# PilZ and a nanobody: questions about swaps at the interface

What is the target? It is the type IV pilus assembly protein PilZ from Gammaproteobacteria, and the sequence used here may be a single domain of it. PilZ takes part in building type IV pili, the thin filaments many bacteria use to move and to attach.

Target sequence: MSEFRKHGRKLVKCAVRLTHKEFGEIVTETRDISETGVFVSCADLVSFVAIGERIQAKLYADCDSVSETHLEVVRLSDEGVGLAFI

Where on it is the site? It combines a strand running from F23 to V27, the loop residues K21 and E22 just before it, and a helical stretch from A43 to F48 that leads into V49 and A50. R17, H20, E53 and L76 lie on neighboring strands. The surface is mixed: F23, I26, F48 and V49 are greasy, E22, E25, D44 and E53 are acidic, and R17 is basic.

What is the binder? It is a nanobody, a single antibody domain that usually reaches its target through three loops, CDR1, CDR2 and CDR3. Residues are numbered straight along the chain.

Starting design: QVQLQESGGGLVEAGGSLRLSCLGSGLTEPLSIMGWFRQAPGKEREFVASIFELSGRTNYADSVKGRFTISRDNAKNTVYLQMSSLKPEDTAVYYCAGRQKSRRPVWGQGTQVTVSS

The two are predicted to dock like this:
């Protein structure tokens, strides 16, 4: 069984600026990106956010673009936070 | 009941320094994140700085980087904002805020900082 296409995820480190009215701005990186969301390796967020919480994000692709999006916390783990595109 | 109380605001000349303090009470466990926000008259409240309990990592708004320093004393449930090289545009009511995981944020009442030119 081939695992490489099972989840549709790519290991992509992009800078991401997370913005929330109540915690301000946090700059970190994605660990992986898929059609439906991103995973952010930031243990500090795990201790702070809850499943279902909505967060604004600016994703910095390549050299210039800022992709603005809205995310929802869908998974918490010891290493970081899974966020779904809304 | 968690409560936050700011102190240390006041009037200061441009280029001067102030240290704000925020004392937490009613805590059964440390707040996961604490921070400072400010609101000038007629403007929206804006983020200034924050500090995570777990790692001690700090975050700053671009407008205050290099001039303001946030720090935390968990033994006293206190967070500080050391402000230096103050400018008239730093004039605002400064609010302390914090939250425990999965709970609504707690806000202080605010302390006025006025920077004269």

How is it known what each swap does? Nothing here was measured; the structures and the outcomes are all computed. The starting design is the first baseline, and its modelled placement on PilZ is too uncertain to assign contacts.

## R99I and K101R

Does the variant carrying R99I and K101R, both in CDR3, bind PilZ more tightly or more loosely than the baseline? More loosely, by prediction, so the baseline stays as it was. R99I removes a positive charge, while K101R keeps one and changes its shape. Neither the old nor the new side chains can be placed reliably against the target, so the contacts offer no explanation.

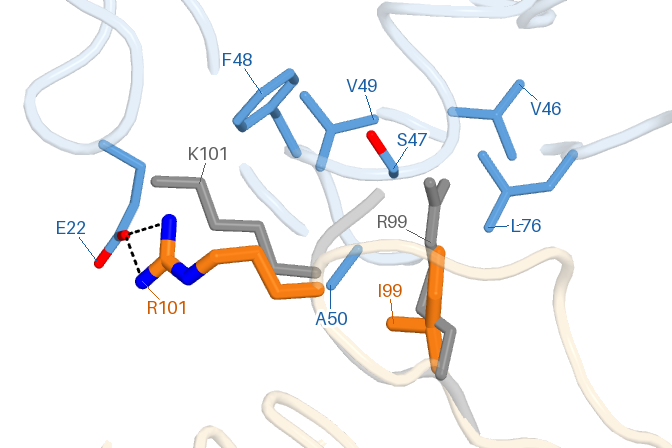
Close-up of R99I and K101R, with the old binder laid onto the new pose, old side chains gray, new ones orange, and target residues including E22, F48 and V49 blue. Here and below, any dashes link polar atoms that lie close in one sampled model; only those that persist from model to model count as bonds in the text.

## F52L and P105I

Before F52L in CDR2 and P105I in CDR3 go into the baseline, does the pair hurt binding? Yes, binding is predicted to suffer, and neither swap is kept. F52L trades an aromatic ring for a smaller greasy side chain; P105I replaces a rigid proline with a bulky greasy residue. With no dependable pose before or after, the reason stays open.

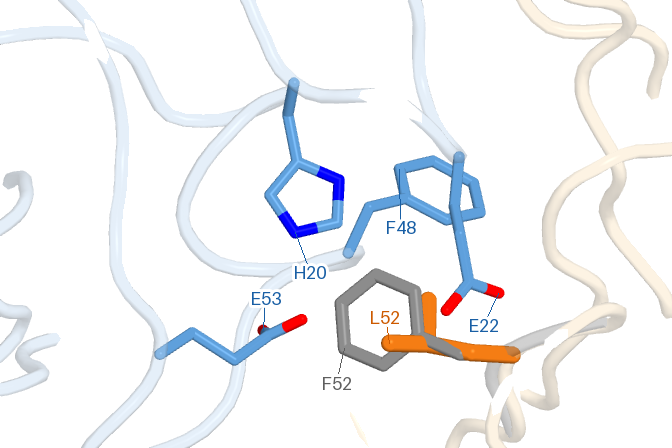
Close-up of F52L, with the old binder laid onto the new pose and target residues H20, E22, F48 and E53 drawn.

## S32L and S50A

Would S32L in CDR1 together with S50A in CDR2 be a gain or a loss? A loss, according to the prediction, and the baseline is unchanged. Both swaps remove a hydroxyl group, and S32L adds greasy bulk as well. Whether either serine touches PilZ in this design cannot be told from the model, so the loss has no contact to pin it on.

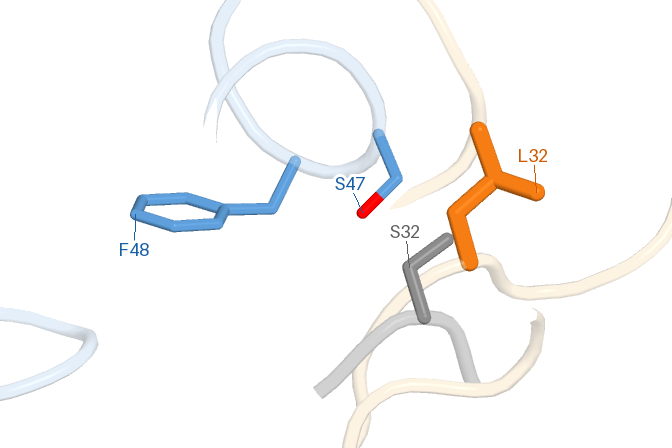
Close-up of S32L, with target residues S47 and F48 drawn.

## F52Y and S102R

Suppose F52Y in CDR2 and S102R in CDR3 are introduced. What happens to binding? It would probably weaken, the prediction says, so both are dropped. F52Y keeps the ring and adds a hydroxyl; S102R puts a long, charged side chain where a small one was. Again the modelled contacts are too uncertain to say which swap matters.

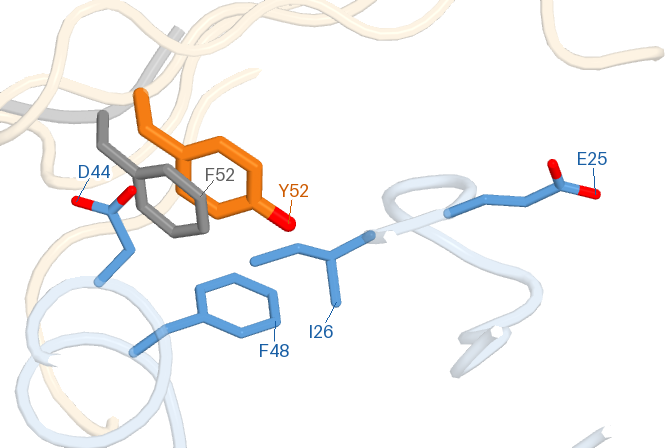
Close-up of F52Y, with target residues E25, I26, D44 and F48 drawn.

## F52M and R104E

With F52M in CDR2 and R104E in CDR3 introduced, what happens to binding? Predicted binding increases, and by a large margin. Both swaps are carried forward into a new baseline.

M52 now has a modelled place, lying against I26 and D44 of the target. Methionine is greasy and flexible, which may suit a spot beside I26. E104, which reverses a charge, shows no lasting contact with PilZ. That makes M52 the easier half to explain, but the two arrived together and the credit cannot be divided.

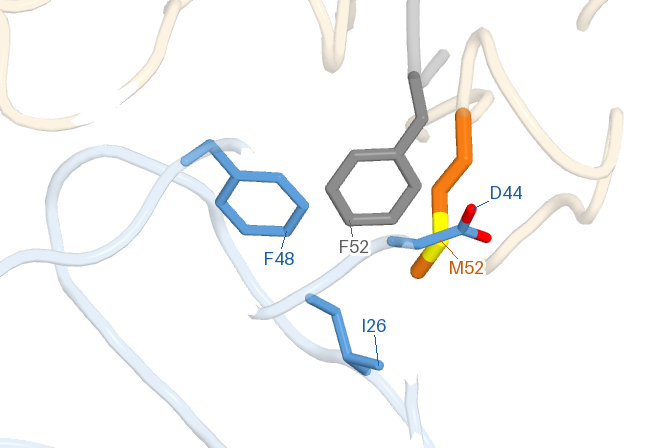
Close-up of F52M, with target residues I26, D44 and F48 drawn.

## K101R and P105S

Assume K101R and P105S, both in CDR3, are added to that baseline. Is binding predicted to drop? No, it is predicted to rise, and both swaps join the baseline.

Before the change, the backbone of K101 hydrogen-bonds with the backbone of S47, and P105 rests against E22. Afterwards R101 makes only marginal contact with S47, while S105 hydrogen-bonds to E22. Nearby, R99 now lies against F48, and R103 reaches the backbone of V46 and contacts S47. The new polar contacts may outweigh the lost one, though the pair cannot be separated.

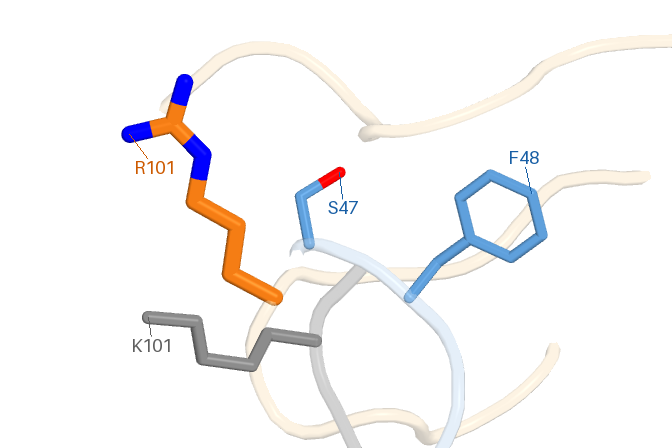
Close-up of K101R, with target residues S47 and F48 drawn.

## R101F and R103F

Does the variant with R101F and R103F, two aromatic swaps in CDR3, bind more tightly or more loosely than the baseline? More loosely, by prediction, and the arginines stay.

Position 101 has little contact with S47 either way. R103 does much more in the baseline: its side chain hydrogen-bonds to the backbone of V46 and V49 and lies along S47, F48, V49 and A50. F103 still covers F48, V49 and A50 but has no hydrogen bond, since phenylalanine's side chain cannot form one. That missing polar contact is a likely contributor.

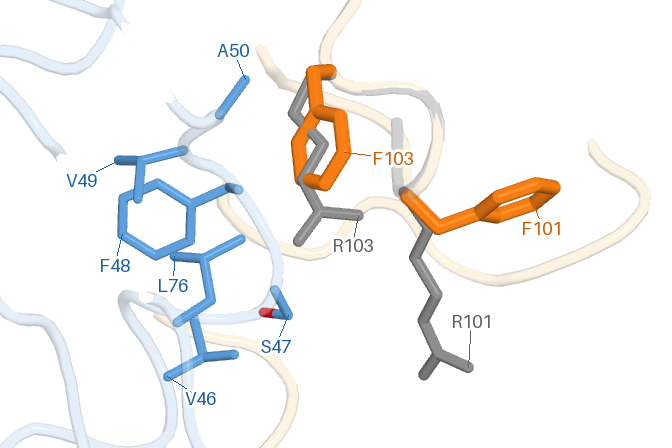
Close-up of R101F and R103F, with target residues V46, S47, F48, V49, A50 and L76 drawn.

## M52Y and S55N

Before M52Y and S55N enter CDR2, does the pair hurt binding? Yes, predicted binding suffers badly, and the baseline holds.

In the baseline, M52 sits against I26 and D44, and S55 hydrogen-bonds to D44. In the variant neither new residue can be placed with confidence. Both replacements are bulkier, so crowding near D44 is one possible cause, but the model does not show which swap does the damage.

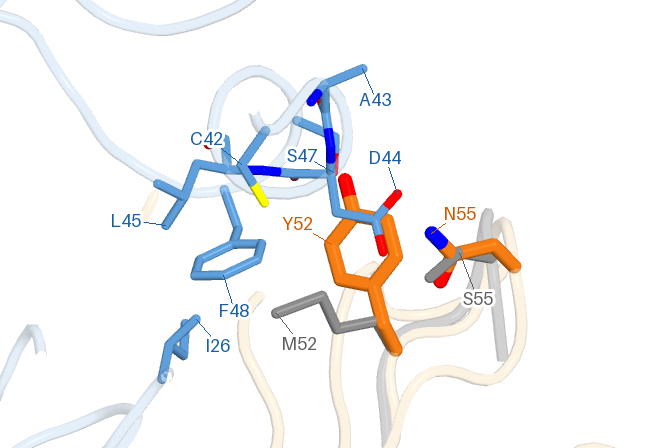
Close-up of M52Y and S55N, with the variant laid onto the earlier design's pose and target residues including I26, A43, D44 and F48 drawn.

## L54Q and R103H

Would L54Q in CDR2 with R103H in CDR3 be a gain or a loss? A loss, and a large one by prediction; neither is kept.

L54 rests against D44 in the baseline, whereas Q54 makes only faint contact with A43 and D44. H103 still covers F48, V49 and A50 but loses R103's hydrogen bonds to the backbone of V46 and V49. Farther off, N59 no longer contacts I26, and the salt bridge between the binder's D62 and the target's R17 disappears. The shorter histidine may not reach as arginine does, but the losses are spread too widely to blame one swap.

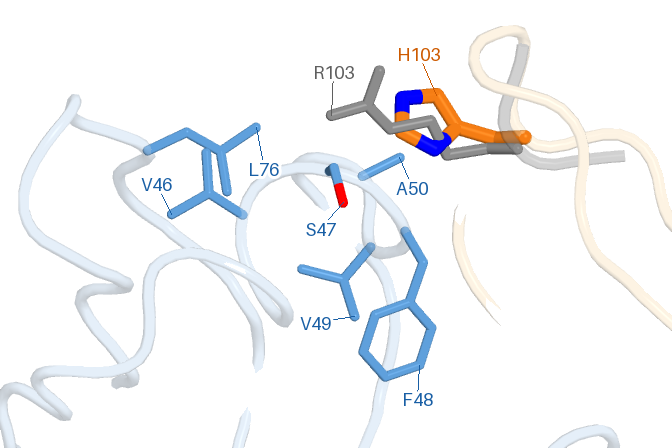
Close-up of R103H, with target residues V46, S47, F48, V49, A50 and L76 drawn.

## S32Q and R57P

Suppose S32Q in CDR1 and R57P in CDR2 are introduced. What happens to binding? It would probably weaken a great deal, the prediction says, so the baseline stays.

S32 hydrogen-bonds to the backbone of S47 and sits against S47 and F48. R57 hydrogen-bonds to the backbone of V27. Proline's side chain cannot make such a bond, which plausibly hurts at position 57. Glutamine could in principle, so its greater size is the likelier problem at 32. The variant has no trustworthy pose to test either idea.

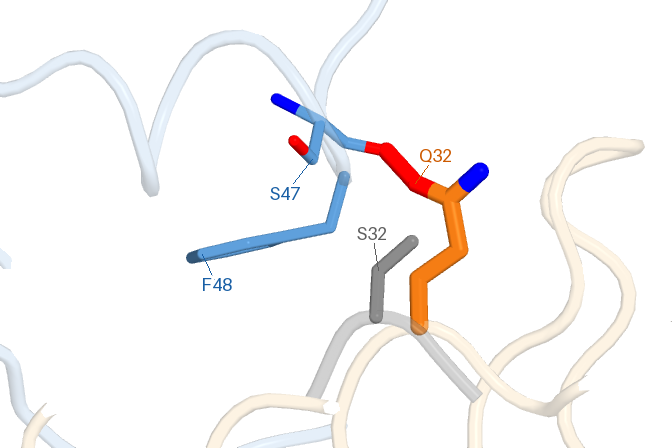
Close-up of S32Q, with target residues S47 and F48 drawn.

## R101G and R103I

With R101G and R103I introduced in CDR3, what happens to binding? It decreases, by prediction, and both arginines remain in the baseline.

G101 has only slight contact with S47 and F48, little different from R101. I103 keeps no lasting hold on the target, so R103's hydrogen bonds and its broad contact both go. R99 also loses its salt bridge with E22, while S102 gains contact with A50. Isoleucine's side chain cannot hydrogen-bond, which fits the loss at 103.

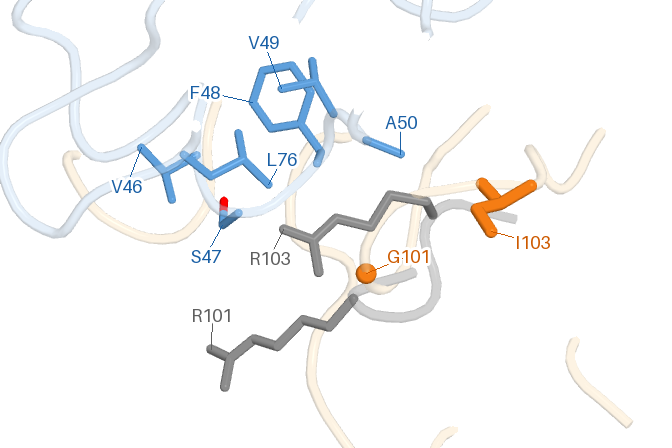
Close-up of R101G and R103I, with target residues V46, S47, F48, V49, A50 and L76 drawn.

## R99Y and S105N

Assume R99Y and S105N are introduced in CDR3. Is binding predicted to drop? Yes, and steeply; the baseline does not change.

R99 has several roles in the baseline: salt bridges with E22 and E53, a hydrogen bond to the backbone of F48, and contact with F48's side chain. S105 adds a hydrogen bond to E22. Tyrosine carries no positive charge to pair with the two glutamates, a probable part of the cost. The share due to S105N is unclear.

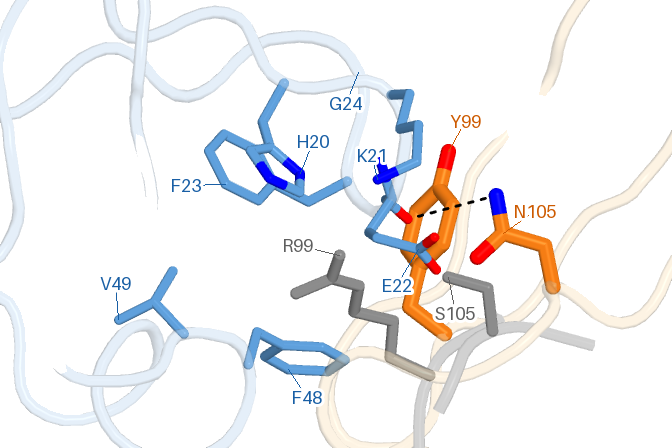
Close-up of R99Y and S105N, with target residues including E22, F23, F48 and V49 drawn.

## R57F and R103L

Does the variant with R57F in CDR2 and R103L in CDR3 bind more tightly or more loosely than the baseline? Much more loosely, by prediction, so neither swap stays.

Both arginines hydrogen-bond to the target's backbone, R57 at V27 and R103 at V46 and V49. Neither phenylalanine nor leucine has a side chain able to replace those bonds, which may explain why no reliable pose survives. The two losses cannot be weighed separately.

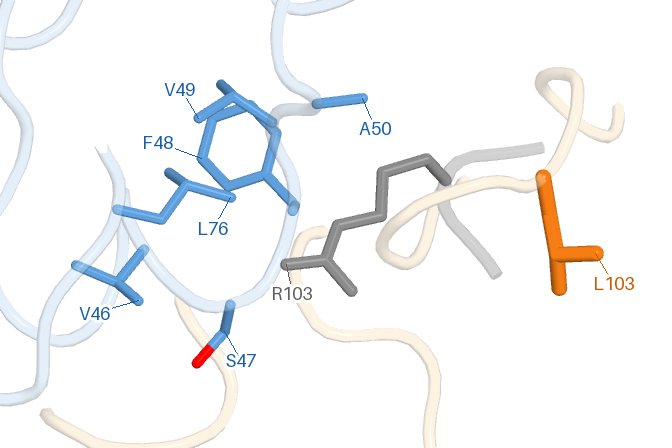
Close-up of R103L, with target residues V46, S47, F48, V49, A50 and L76 drawn.

## S32Y and I33V

Before S32Y and I33V go into CDR1, does the pair hurt binding? Yes, the prediction is a heavy loss, and the baseline is kept.

S32 hydrogen-bonds to the backbone of S47 and touches F48, while I33 lies against F23 and F48. I33V is a mild trim of a greasy side chain; S32Y puts a large ring in place of a small residue. Size at 32 is the more obvious suspect, though the variant's contacts are too uncertain to confirm it.

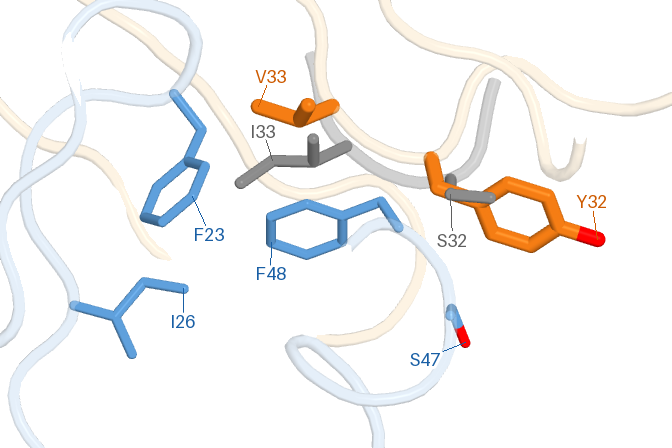
Close-up of S32Y and I33V, with target residues F23, I26, S47 and F48 drawn.

## N59D and S105N

Would N59D in CDR2 with S105N in CDR3 be a gain or a loss? A loss, again predicted to be large, and both are left out.

N59 hydrogen-bonds to the backbone of V27 and sits against E25 and I26. N59D brings a negative charge close to E25, so repulsion is a reasonable inference. S105 gives up its place beside E22 to a larger residue that is also polar, and the model does not reveal what that costs.

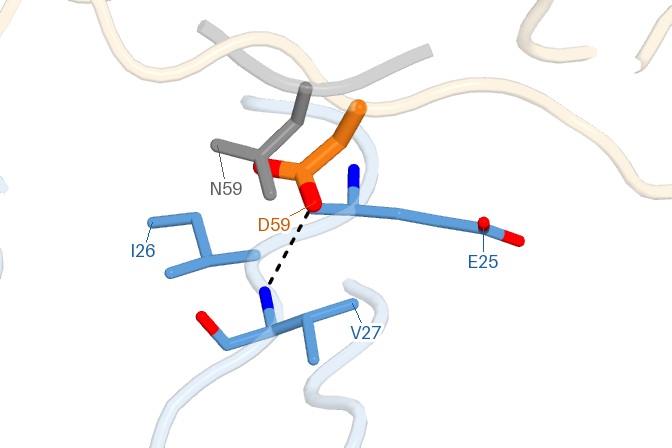
Close-up of N59D, with target residues E25, I26 and V27 drawn.

## R103V and S105R

Suppose R103V and S105R are introduced in CDR3. What happens to binding? It would probably weaken sharply, by prediction, and the baseline stands.

V103 cannot supply R103's side-chain hydrogen bonds to the backbone of V46 and V49, which likely contributes. S105R places a positive charge near E22, which might look favorable, yet the pair still fares badly and no dependable pose shows why.

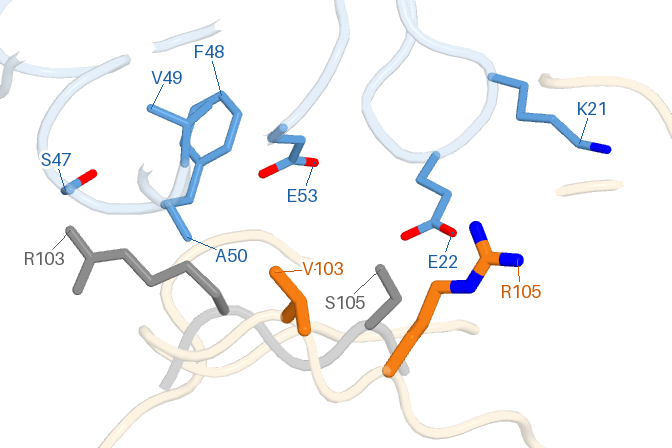
Close-up of R103V and S105R, with target residues including E22, F48, V49, A50 and E53 drawn.

## The best design

Which design comes out on top? It is the starting nanobody with F52M, R104E, K101R and P105S, predicted to bind far better than the start. Its modelled interface earns moderate confidence, and whether it binds in reality is unknown.

Best design: QVQLQESGGGLVEAGGSLRLSCLGSGLTEPLSIMGWFRQAPGKEREFVASIMELSGRTNYADSVKGRFTISRDNAKNTVYLQMSSLKPEDTAVYYCAGRQRSRESVWGQGTQVTVSS

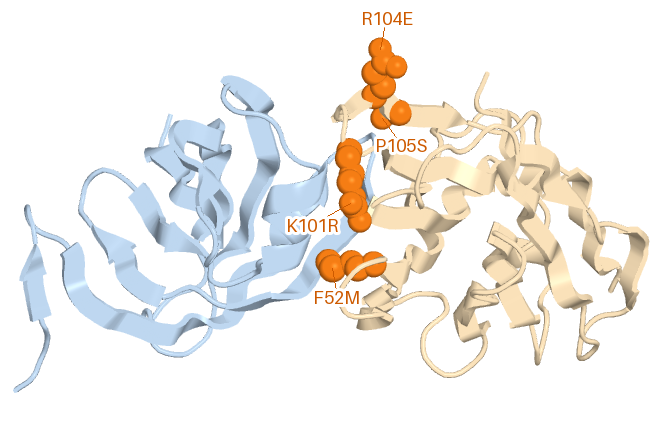
The whole complex, with the target pale blue, the binder pale orange, and the side chains that differ from the start shown as orange spheres.

## What this target wants from a binder

Which positions carry the interface? In the model, CDR3 works along E22 and the stretch from V46 to A50, CDR2 covers E25 to V27 and D44, and CDR1 meets F23, S47 and F48. Framework residues help: F37 and F47 lie against the F23 to E25 strand, and D62 pairs with R17. K65 sits near R17 with the same charge, a possible weak point that no swap explores.

What should each position hold? At 103 the predictions favor arginine, which combines backbone hydrogen bonds with broad contact; phenylalanine, histidine, isoleucine, leucine and valine all accompany losses. At 99 they favor arginine too, facing E22 and E53, over isoleucine or tyrosine. Position 57 appears to need a side chain that can hydrogen-bond to V27's backbone. Small, polar serine looks best at 32, where leucine, glutamine and tyrosine all fare worse. Methionine is favored at 52 over phenylalanine, leucine and tyrosine, and asparagine at 59 over aspartate. Serine at 105 suits E22, while position 101 seems to matter less through its side chain.

What should be avoided? The predictions speak against bulk at 32, added negative charge beside E25, and purely greasy replacements for the arginines at 57, 99 and 103. Every variant changes two residues at once, so these are leanings for single positions rather than proofs.